The starting design is a 67-residue minibinder that lays its second helix, third helix and C-terminal loop against an N-acetyltransferase domain-containing protein from Eubacteriales.

Target sequence: MSIKFRIATERDCDLMFKWVNDEKVRANAFRSKVIRYDEHKEWFKKKIASDTTKIFIASRNNEDIGQIRIDIEERIGTIDYSIAKCYRGKGYGVELLTGITRLIKEYKIPVVKLVGKVKYANTASKKAFIKAGYTEERKEEFIEFSKQT

Starting binder: NAEAEREIRSLLARYEAASQSDSAGSRAERRRLKERIQRIILRHDEVGIDFERAYFAIGGPPNFASV

Computed backbone of the complex, before any changes:
Amino acid sequence: MSIKFRIATERDCDLMFKWVNDEKVRANAFRSKVIRYDEHKEWFKKKIASDTTKIFIASRNNEDIGQIRIDIEERIGTIDYSIAKCYRGKGYGVELLTGITRLIKEYKIPVVKLVGKVKYANTASKKAFIKAGYTEERKEEFIEFSKQT
Amino acid sequence: NAEAEREIRSLLARYEAASQSDSAGSRAERRRLKERIQRIILRHDEVGIDFERAYFAIGGPPNFASV
């Protein structure tokens, strides 16, 4: 089996900090400024304790390869995901975006729609959402991808 | 940009106020305010305490989806 998912815990704080500050991850975010550790630590503590956020760590062959997060609001799940630098270009983004639908059922996550927002320049993520079967809608500042669940 | 900072400060205050209620109207208002704050942050990408507060209040790091 190629990819396994686990729920993030407080133990994953430093791992997530490393991934969130990757140069490409920052460039693709809607706020590209480097994240300070004290900001991240406070944010992460709130997120792992939240009933409206689910954070999953993806692994393959006992190696952590990326993360996918859903922020839940009004039964709509907004996706954030990233692949660790050394695992990019291998189709794992598509696997995360596909796999989250199964996780919603397994963990009884109360969403009827998944949404991802992508900068126009982020060609890799745009391709991954299309390949994972999401529907594209072009907005003025970004592309919105959605999928009914 | 002082105008953008003033606008985001105002929007954040309204966002936090709408978060005090659980009515359908308050949830819709919160969603609308969040989207507007996101657009301002995306357009300006500035440093400043008001932008930092707003970014973390509406979801924080990350992100749009990544590679």
């Amino acid at each position: 089996m190629s990819i396994k998912f686990r729920i993030a815990t407080e133990r994953d704080c430093d791992l997530m900090f490393k991934w969130v500050n990757d140069e490409k991850v920052r460039a693709n975010a809607f706020r590209s400024k480097v994240i300070r550790y004290d900001e991240h630590k406070e944010w992460f503590k709130k997120k792992i304790a939240s009933d409206t956020t689910k954070i999953f760590i993806a692994s393959r062959n006992n190696e952590d390869i990326g993360q996918i997060r859903i922020d839940i609001e009004e039964r709509i799940g907004t996706i954030d995901y990233s692949i660790a630098k050394c695992y990019r270009g291998k189709g794992y983004g598509v696997e995360l975006l596909t796999g989250i639908t199964r996780l919603i059922k397994e963990y009884k996550i109360p969403v009827v729609k998944l949404v991802g927002k992508v900068k126009y320049a982020n060609t890799a993520s745009k391709k991954a959402f299309i390949k994972a079967g999401y529907t594209e809608e072009r907005k003025e500042e970004f592309i919105e991808f959605s999928k009914q669940t | 940009n002082a105008e953008a900072e003033r606008e985001i400060r105002s929007l954040l205050a309204r966002y936090e106020a709408a978060s005090q209620s659980d009515s359908a109207g308050s949830r819709a208002e919160r969603r609308r305010l969040k989207e507007r704050i996101q657009r301002i942050i995306l357009r300006h990408d500035e440093v400043g305490i008001d932008f930092e507060r707003a970014y973390f209040a509406i979801g924080g790091p990350p992100n749009f989806a990544s590679v």

Helix 2 presents arginines to the target's Glu74, Glu140 and Glu141, and Leu42 to its Phe30. Helix 3 rests on target Arg31, Glu39 and Trp43, while the loop runs past target Val20 and Arg69 toward Ala124. All structures and outcomes here are computed predictions, untested by experiment. Each variant modifies the baseline, the best design so far.

## Variant 1: positions 39 and 42

The predicted affinity conferred by R39V+L42V far exceeds that of the baseline. In helix 2, Val39 packs against target Glu140 as well as Glu141, and Val42 adds target Lys119 to leucine's partners, Phe30 and Glu141. Binder Glu35 and Arg36 gain salt bridges to target Lys139 and Glu140, respectively. Shorter side chains may let the helix settle closer. Both substitutions carry forward.

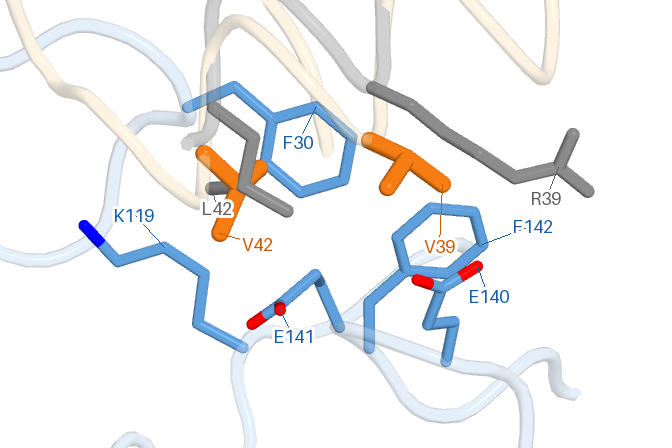
R39V+L42V near target Phe30, Lys119, Glu140 and Glu141, with old side chains gray, new ones orange and target residues blue. Here and below, any dashes link polar atoms that lie close in one sampled model; the text follows the consensus of the predictions, so the two can differ.

## Variant 2: positions 39, 63 and 65

Here is what V39K+N63Q+A65K does in the model: it lowers affinity sharply. No reliable pose emerges. Binder Val39 had packed against target Glu140 and Glu141, whereas loop residues Asn63 and Ala65 only grazed the target. Three longer side chains may crowd the interface, but none can be singled out. The baseline stands.

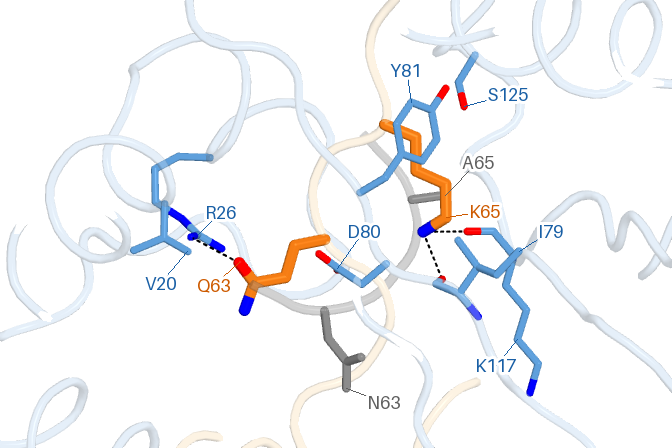
N63Q and A65K near target Arg26, Asp80, Tyr81 and Lys117.

## Variant 3: positions 46 and 61

E46L+P61E is predicted to make the binder bind worse. Leu46 packs on target Arg31, which glutamate only brushed. Glu61 trades proline's packing on target Ile35 and Trp43 for a hydrogen bond to Trp43 and a salt bridge to Lys47, but approaches the like-charged Asp71. The pose shifts, and binder Arg27 and Arg30 lose their salt bridges, perhaps outweighing the gains. Neither substitution is kept.

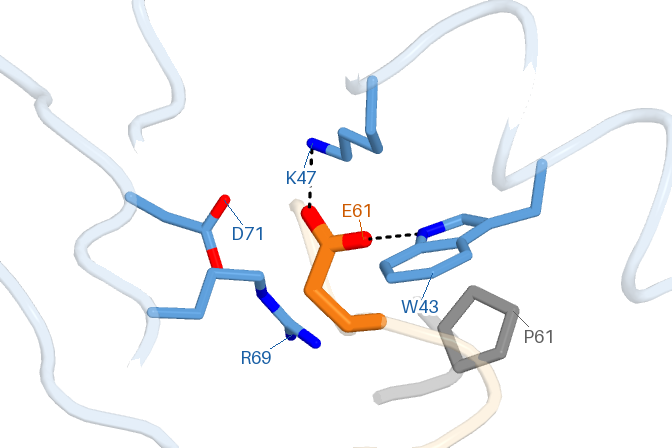
P61E near target Trp43, Lys47 and Asp71, with the old binder overlaid on the new pose.

## Variant 4: positions 39, 42 and 55

Given V39R+V42L+Y55D, the model expects greatly diminished binding. It finds no convincing pose. Two substitutions undo the helpful valines, and the third removes the helix 3 tyrosine that lay against target Arg31. Aspartate complements that charge but lacks a ring to pack with, so both losses may contribute. The baseline stays.

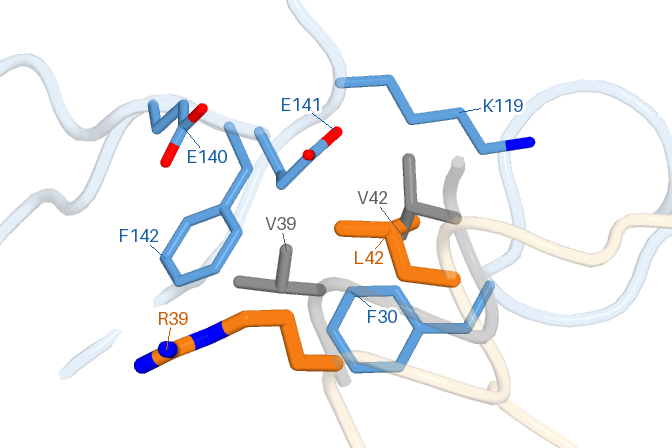
V39R and V42L near target Phe30, Lys119, Glu140 and Glu141.

## Variant 5: positions 47 and 52

In the V47D+E52G variant, predicted binding is stronger than in the baseline. Loop position 47 goes from marginal contact to none that lasts. In helix 3, Glu52 had bridged to target Lys33 but sat near Glu39, so glycine plausibly relieves repulsion. Binder Asp50 now forms salt bridges with target Arg31 and Lys33. Both substitutions carry forward.

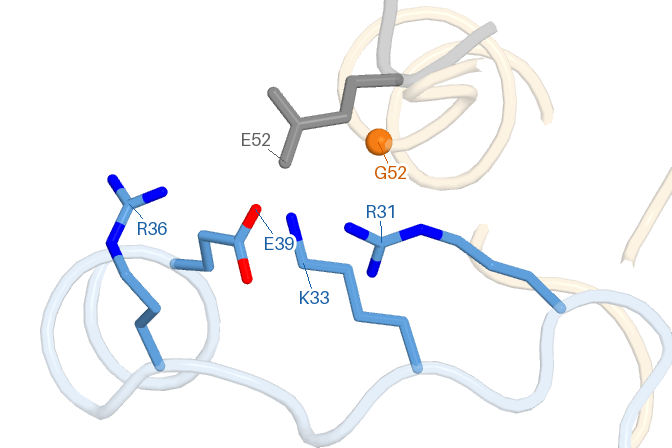
E52G near target Arg31, Lys33, Arg36 and Glu39.

## Variant 6: positions 52, 62 and 64

The computed affinity conferred by G52R+P62G+F64A exceeds that of the baseline. Arg52 forms a salt bridge with target Glu39, despite the nearby target Arg36. The loop gives up Pro62's packing on target Phe30 and Phe64's on Tyr81, Lys117 and Val118, while binder Asn63 settles onto Phe30. Charge matching, a roomier loop or both could outweigh these losses and that of binder Asp50's bridges. All three substitutions carry forward.

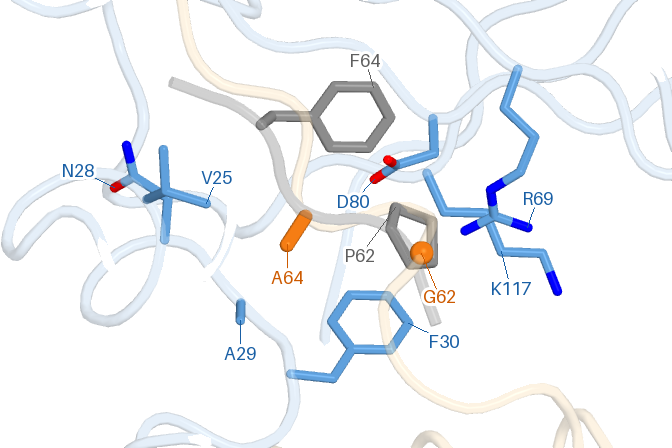
P62G and F64A near target Asn28, Phe30, Arg69, Asp80 and Lys117.

## Variant 7: positions 42 and 61

In the model, V42M+P61Y lowers affinity substantially. Met42 additionally reaches target Phe142. Tyr61 adds packing on target Ile35 and His40 and a hydrogen bond to His40, but loses proline's backbone hydrogen bond to Arg69. Binder Val39 and Ile41 also lose packing, suggesting that extra bulk unseats helix 2. The baseline is retained.

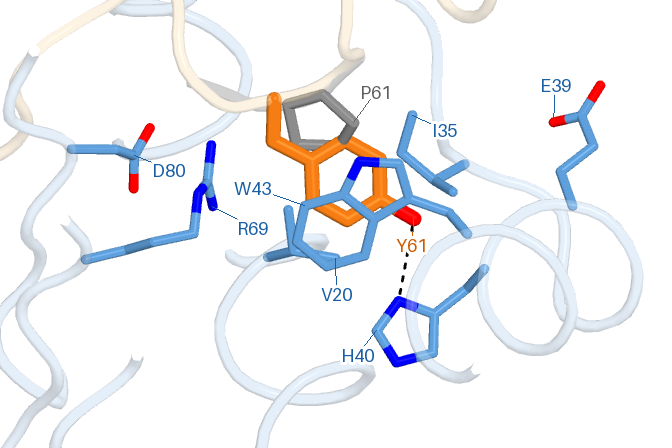
P61Y near target Val20, Ile35, His40, Trp43 and Arg69.

## Variant 8: positions 51 and 62

F51P+G62K is expected to make the binder bind far worse. No dependable pose remains, although binder Phe51 only skimmed target Arg31, and Gly62 target Arg69 and Asp80. The contacts explain little, but proline restricts the backbone and lysine removes glycine's freedom, so loop geometry may be at fault. Neither is kept.

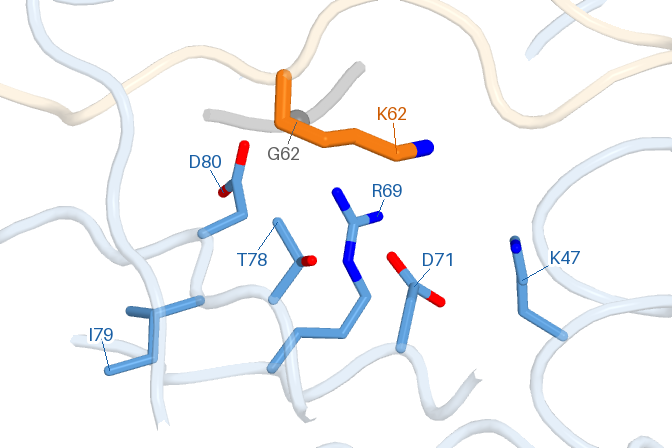
G62K near target Arg69, Asp71 and Asp80.

## Variant 9: positions 35, 52 and 65

Given E35M+R52Y+A65V, the model expects much diminished binding. Met35 still packs on target Phe142 and Tyr52 on target Glu39, but the salt bridges to Lys139 and Glu39 disappear. Val65 loses alanine's backbone hydrogen bond to target Asn122. Packing alone apparently cannot replace these polar links, and the baseline stands.

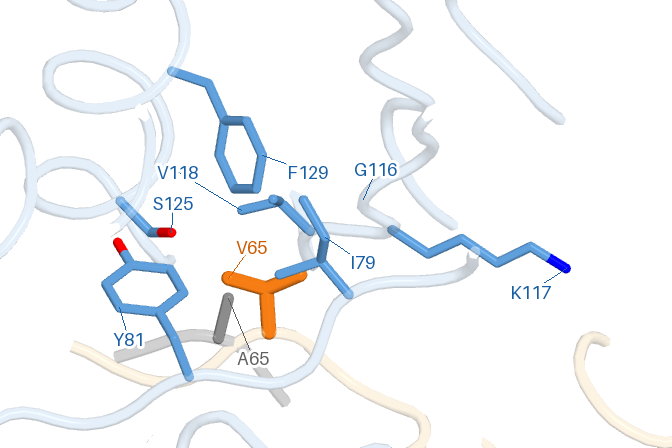
A65V near target Tyr81, Lys117, Val118 and Ser125.

## Variant 10: positions 52 and 61

In the R52G+P61Y variant, modelled binding is weaker than in the baseline. Gly52 forfeits the bridge to target Glu39, though binder Asp50 regains one to target Arg31. Tyr61 again gains target His40 and loses the backbone bond to Arg69. Its presence in two weaker variants casts suspicion on tyrosine without isolating it. Both substitutions are dropped.

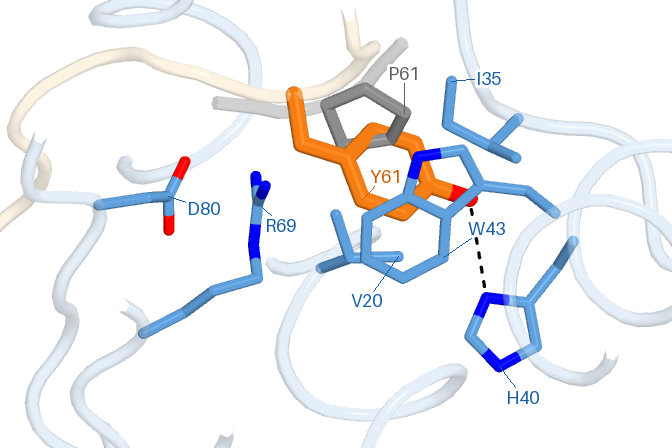
P61Y near target Val20, Ile35, His40 and Trp43.

## Variant 11: positions 41 and 52

The predicted affinity conferred by I41L+R52L falls far below that of the baseline. Ile41 packed on target Phe30 and Arg31, whereas leucine scarcely reaches Phe30, suggesting that shape matters as well as hydrophobicity. Leu52 packs on target Glu39 but cannot pair with its charge. The baseline stays.

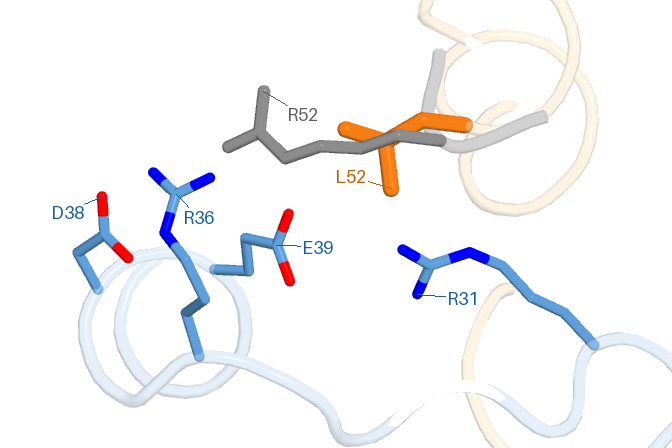
R52L near target Arg31, Arg36, Asp38 and Glu39.

## Variant 12: positions 27, 55 and 66

R27K+Y55N+S66D lowers the computed affinity. Lys27 stays against target Glu74 but, despite its charge, loses the salt bridge. Asn55 meets target Arg31 with a smaller surface than tyrosine offered. Asp66 keeps the backbone pairing with target Tyr81 and adds contacts with Val25, Ser82 and Ser125, apparently too little to compensate. None is kept.

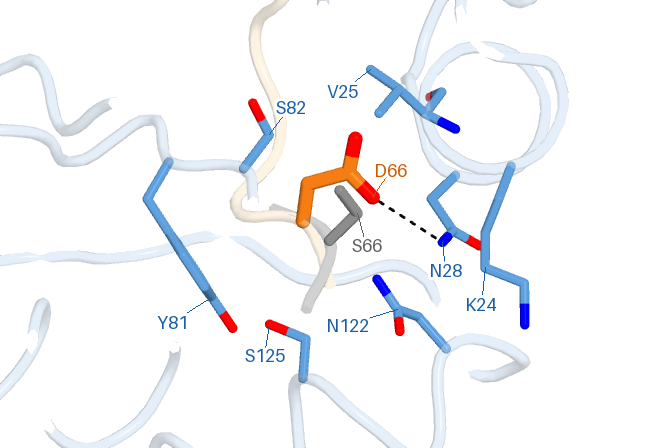
S66D near target Val25, Tyr81, Ser82 and Ser125.

## Variant 13: positions 30, 41 and 60

R30V+I41Q+G60A is predicted to make the binder bind much worse. Val30 cannot maintain the bridge to target Glu73, and polar Gln41 largely leaves target Phe30 and Arg31. Ala60, like glycine, makes only glancing contact, but neighboring Gly59 loses its backbone bond to target Trp43. Any of these losses could contribute, and the baseline stands.

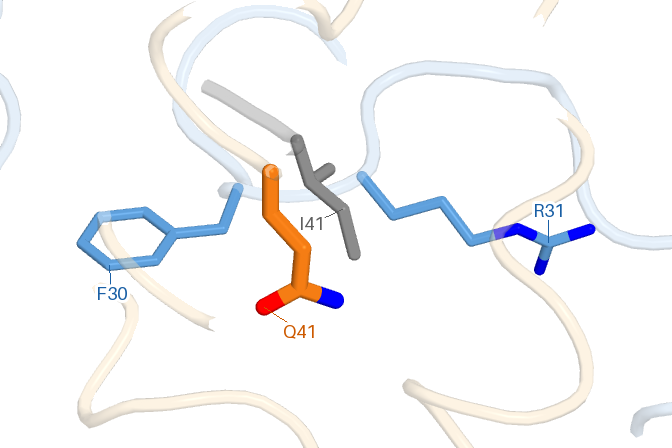
I41Q near target Phe30 and Arg31.

## Variant 14: positions 27 and 35

Given R27Q+E35I, the model expects diminished binding. Gln27 lies against target Glu74 without a salt bridge. Ile35 loses the bridge to target Lys139 and most packing on Phe142. Removing a negative charge near target Glu144 does not appear to repay this. Neither substitution carries forward.

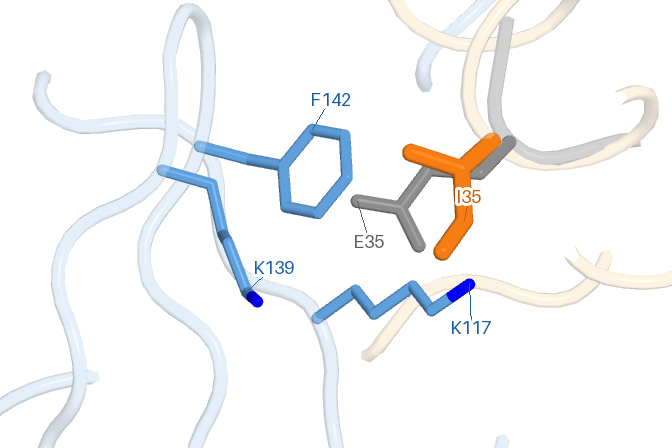
E35I near target Lys117, Lys139 and Phe142.

## Variant 15: positions 42 and 64

In the V42A+A64F variant, predicted binding is far weaker than in the baseline. Ala42 retains target Phe30 but no longer reaches Lys119 or Glu141. The restored Phe64 packs widely, including on target Phe30, Lys119 and Phe142, yet binder Arg36 and Val39 lose target Glu140. Alanine may be too small, or the ring may intrude on helix 2's seat. The baseline stays.

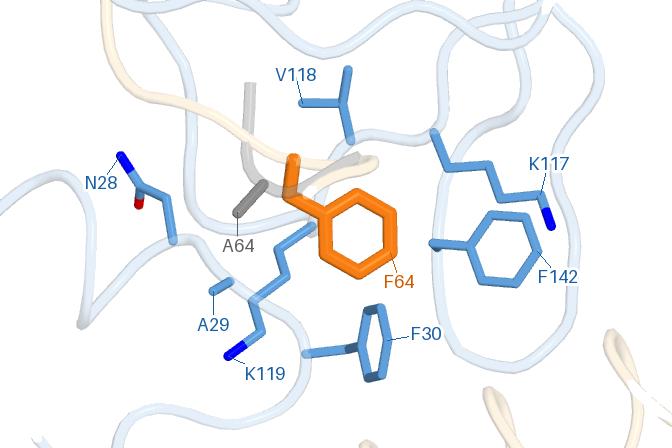
A64F near target Ala29, Phe30, Lys117, Lys119 and Phe142.

## Variant 16: positions 36 and 51

The modelled affinity conferred by R36H+F51Y trails that of the baseline. Histidine, shorter and mostly neutral, loses arginine's bridge to target Glu140, the likeliest cause. Tyr51 makes no lasting contact where phenylalanine made little. Binder Asp50 gains a bridge to target Arg31, apparently not enough. Neither substitution is kept.

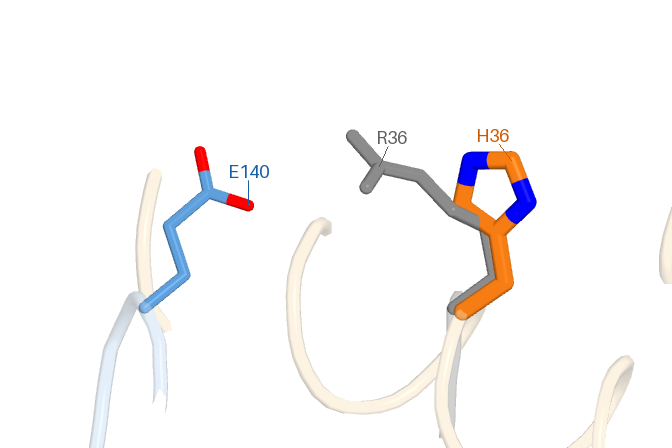
R36H near target Glu140.

## What the target favors

The best design is variant 6, which differs from the start by R39V+L42V+V47D+E52R+P62G+F64A. It has a confidently modelled interface and far stronger predicted binding.

Final binder: NAEAEREIRSLLARYEAASQSDSAGSRAERRRLKERIQVIIVRHDEDGIDFRRAYFAIGGPGNAASV

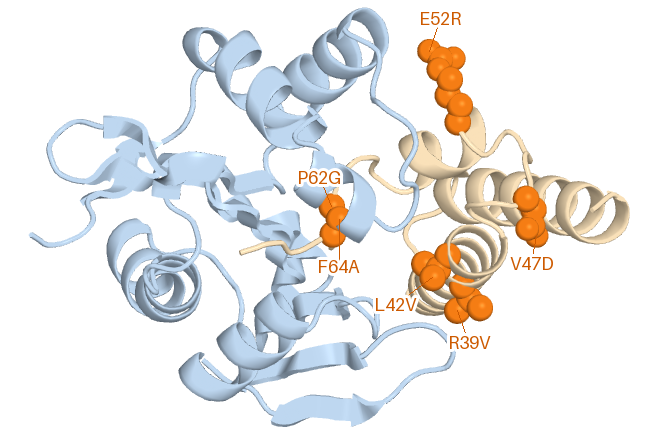
The final complex, with the target pale blue, the binder pale orange and side chains that differ from the start as orange spheres.

Because substitutions came in groups, individual preferences are inferences. The predictions favor a helix 2 with compact, branched hydrophobic residues: Val39 against target Glu140 and Glu141, and Ile41 and Val42 against target Phe30. Around these they favor matched charges, with binder arginines at 27, 30, 31, 36 and 43 facing target Glu73, Glu74, Glu140 and Glu141, and binder Glu35 facing target Lys139.

In helix 3, they favor Arg52 opposite target Glu39, with aromatic Tyr55 and Phe56 on target Arg31 and Trp43, respectively. In the loop, they favor Pro61 against target Val20 and Trp43, and small residues at 60, 62, 64 and 65, which may help the backbone reach target Trp43, Arg69, Asp80, Tyr81 and Asn122.

The predictions argue against replacing helix 2's salt bridges with neutral side chains, making position 42 larger or smaller than valine, and adding bulk at positions 60 to 65, even when it brings new contacts.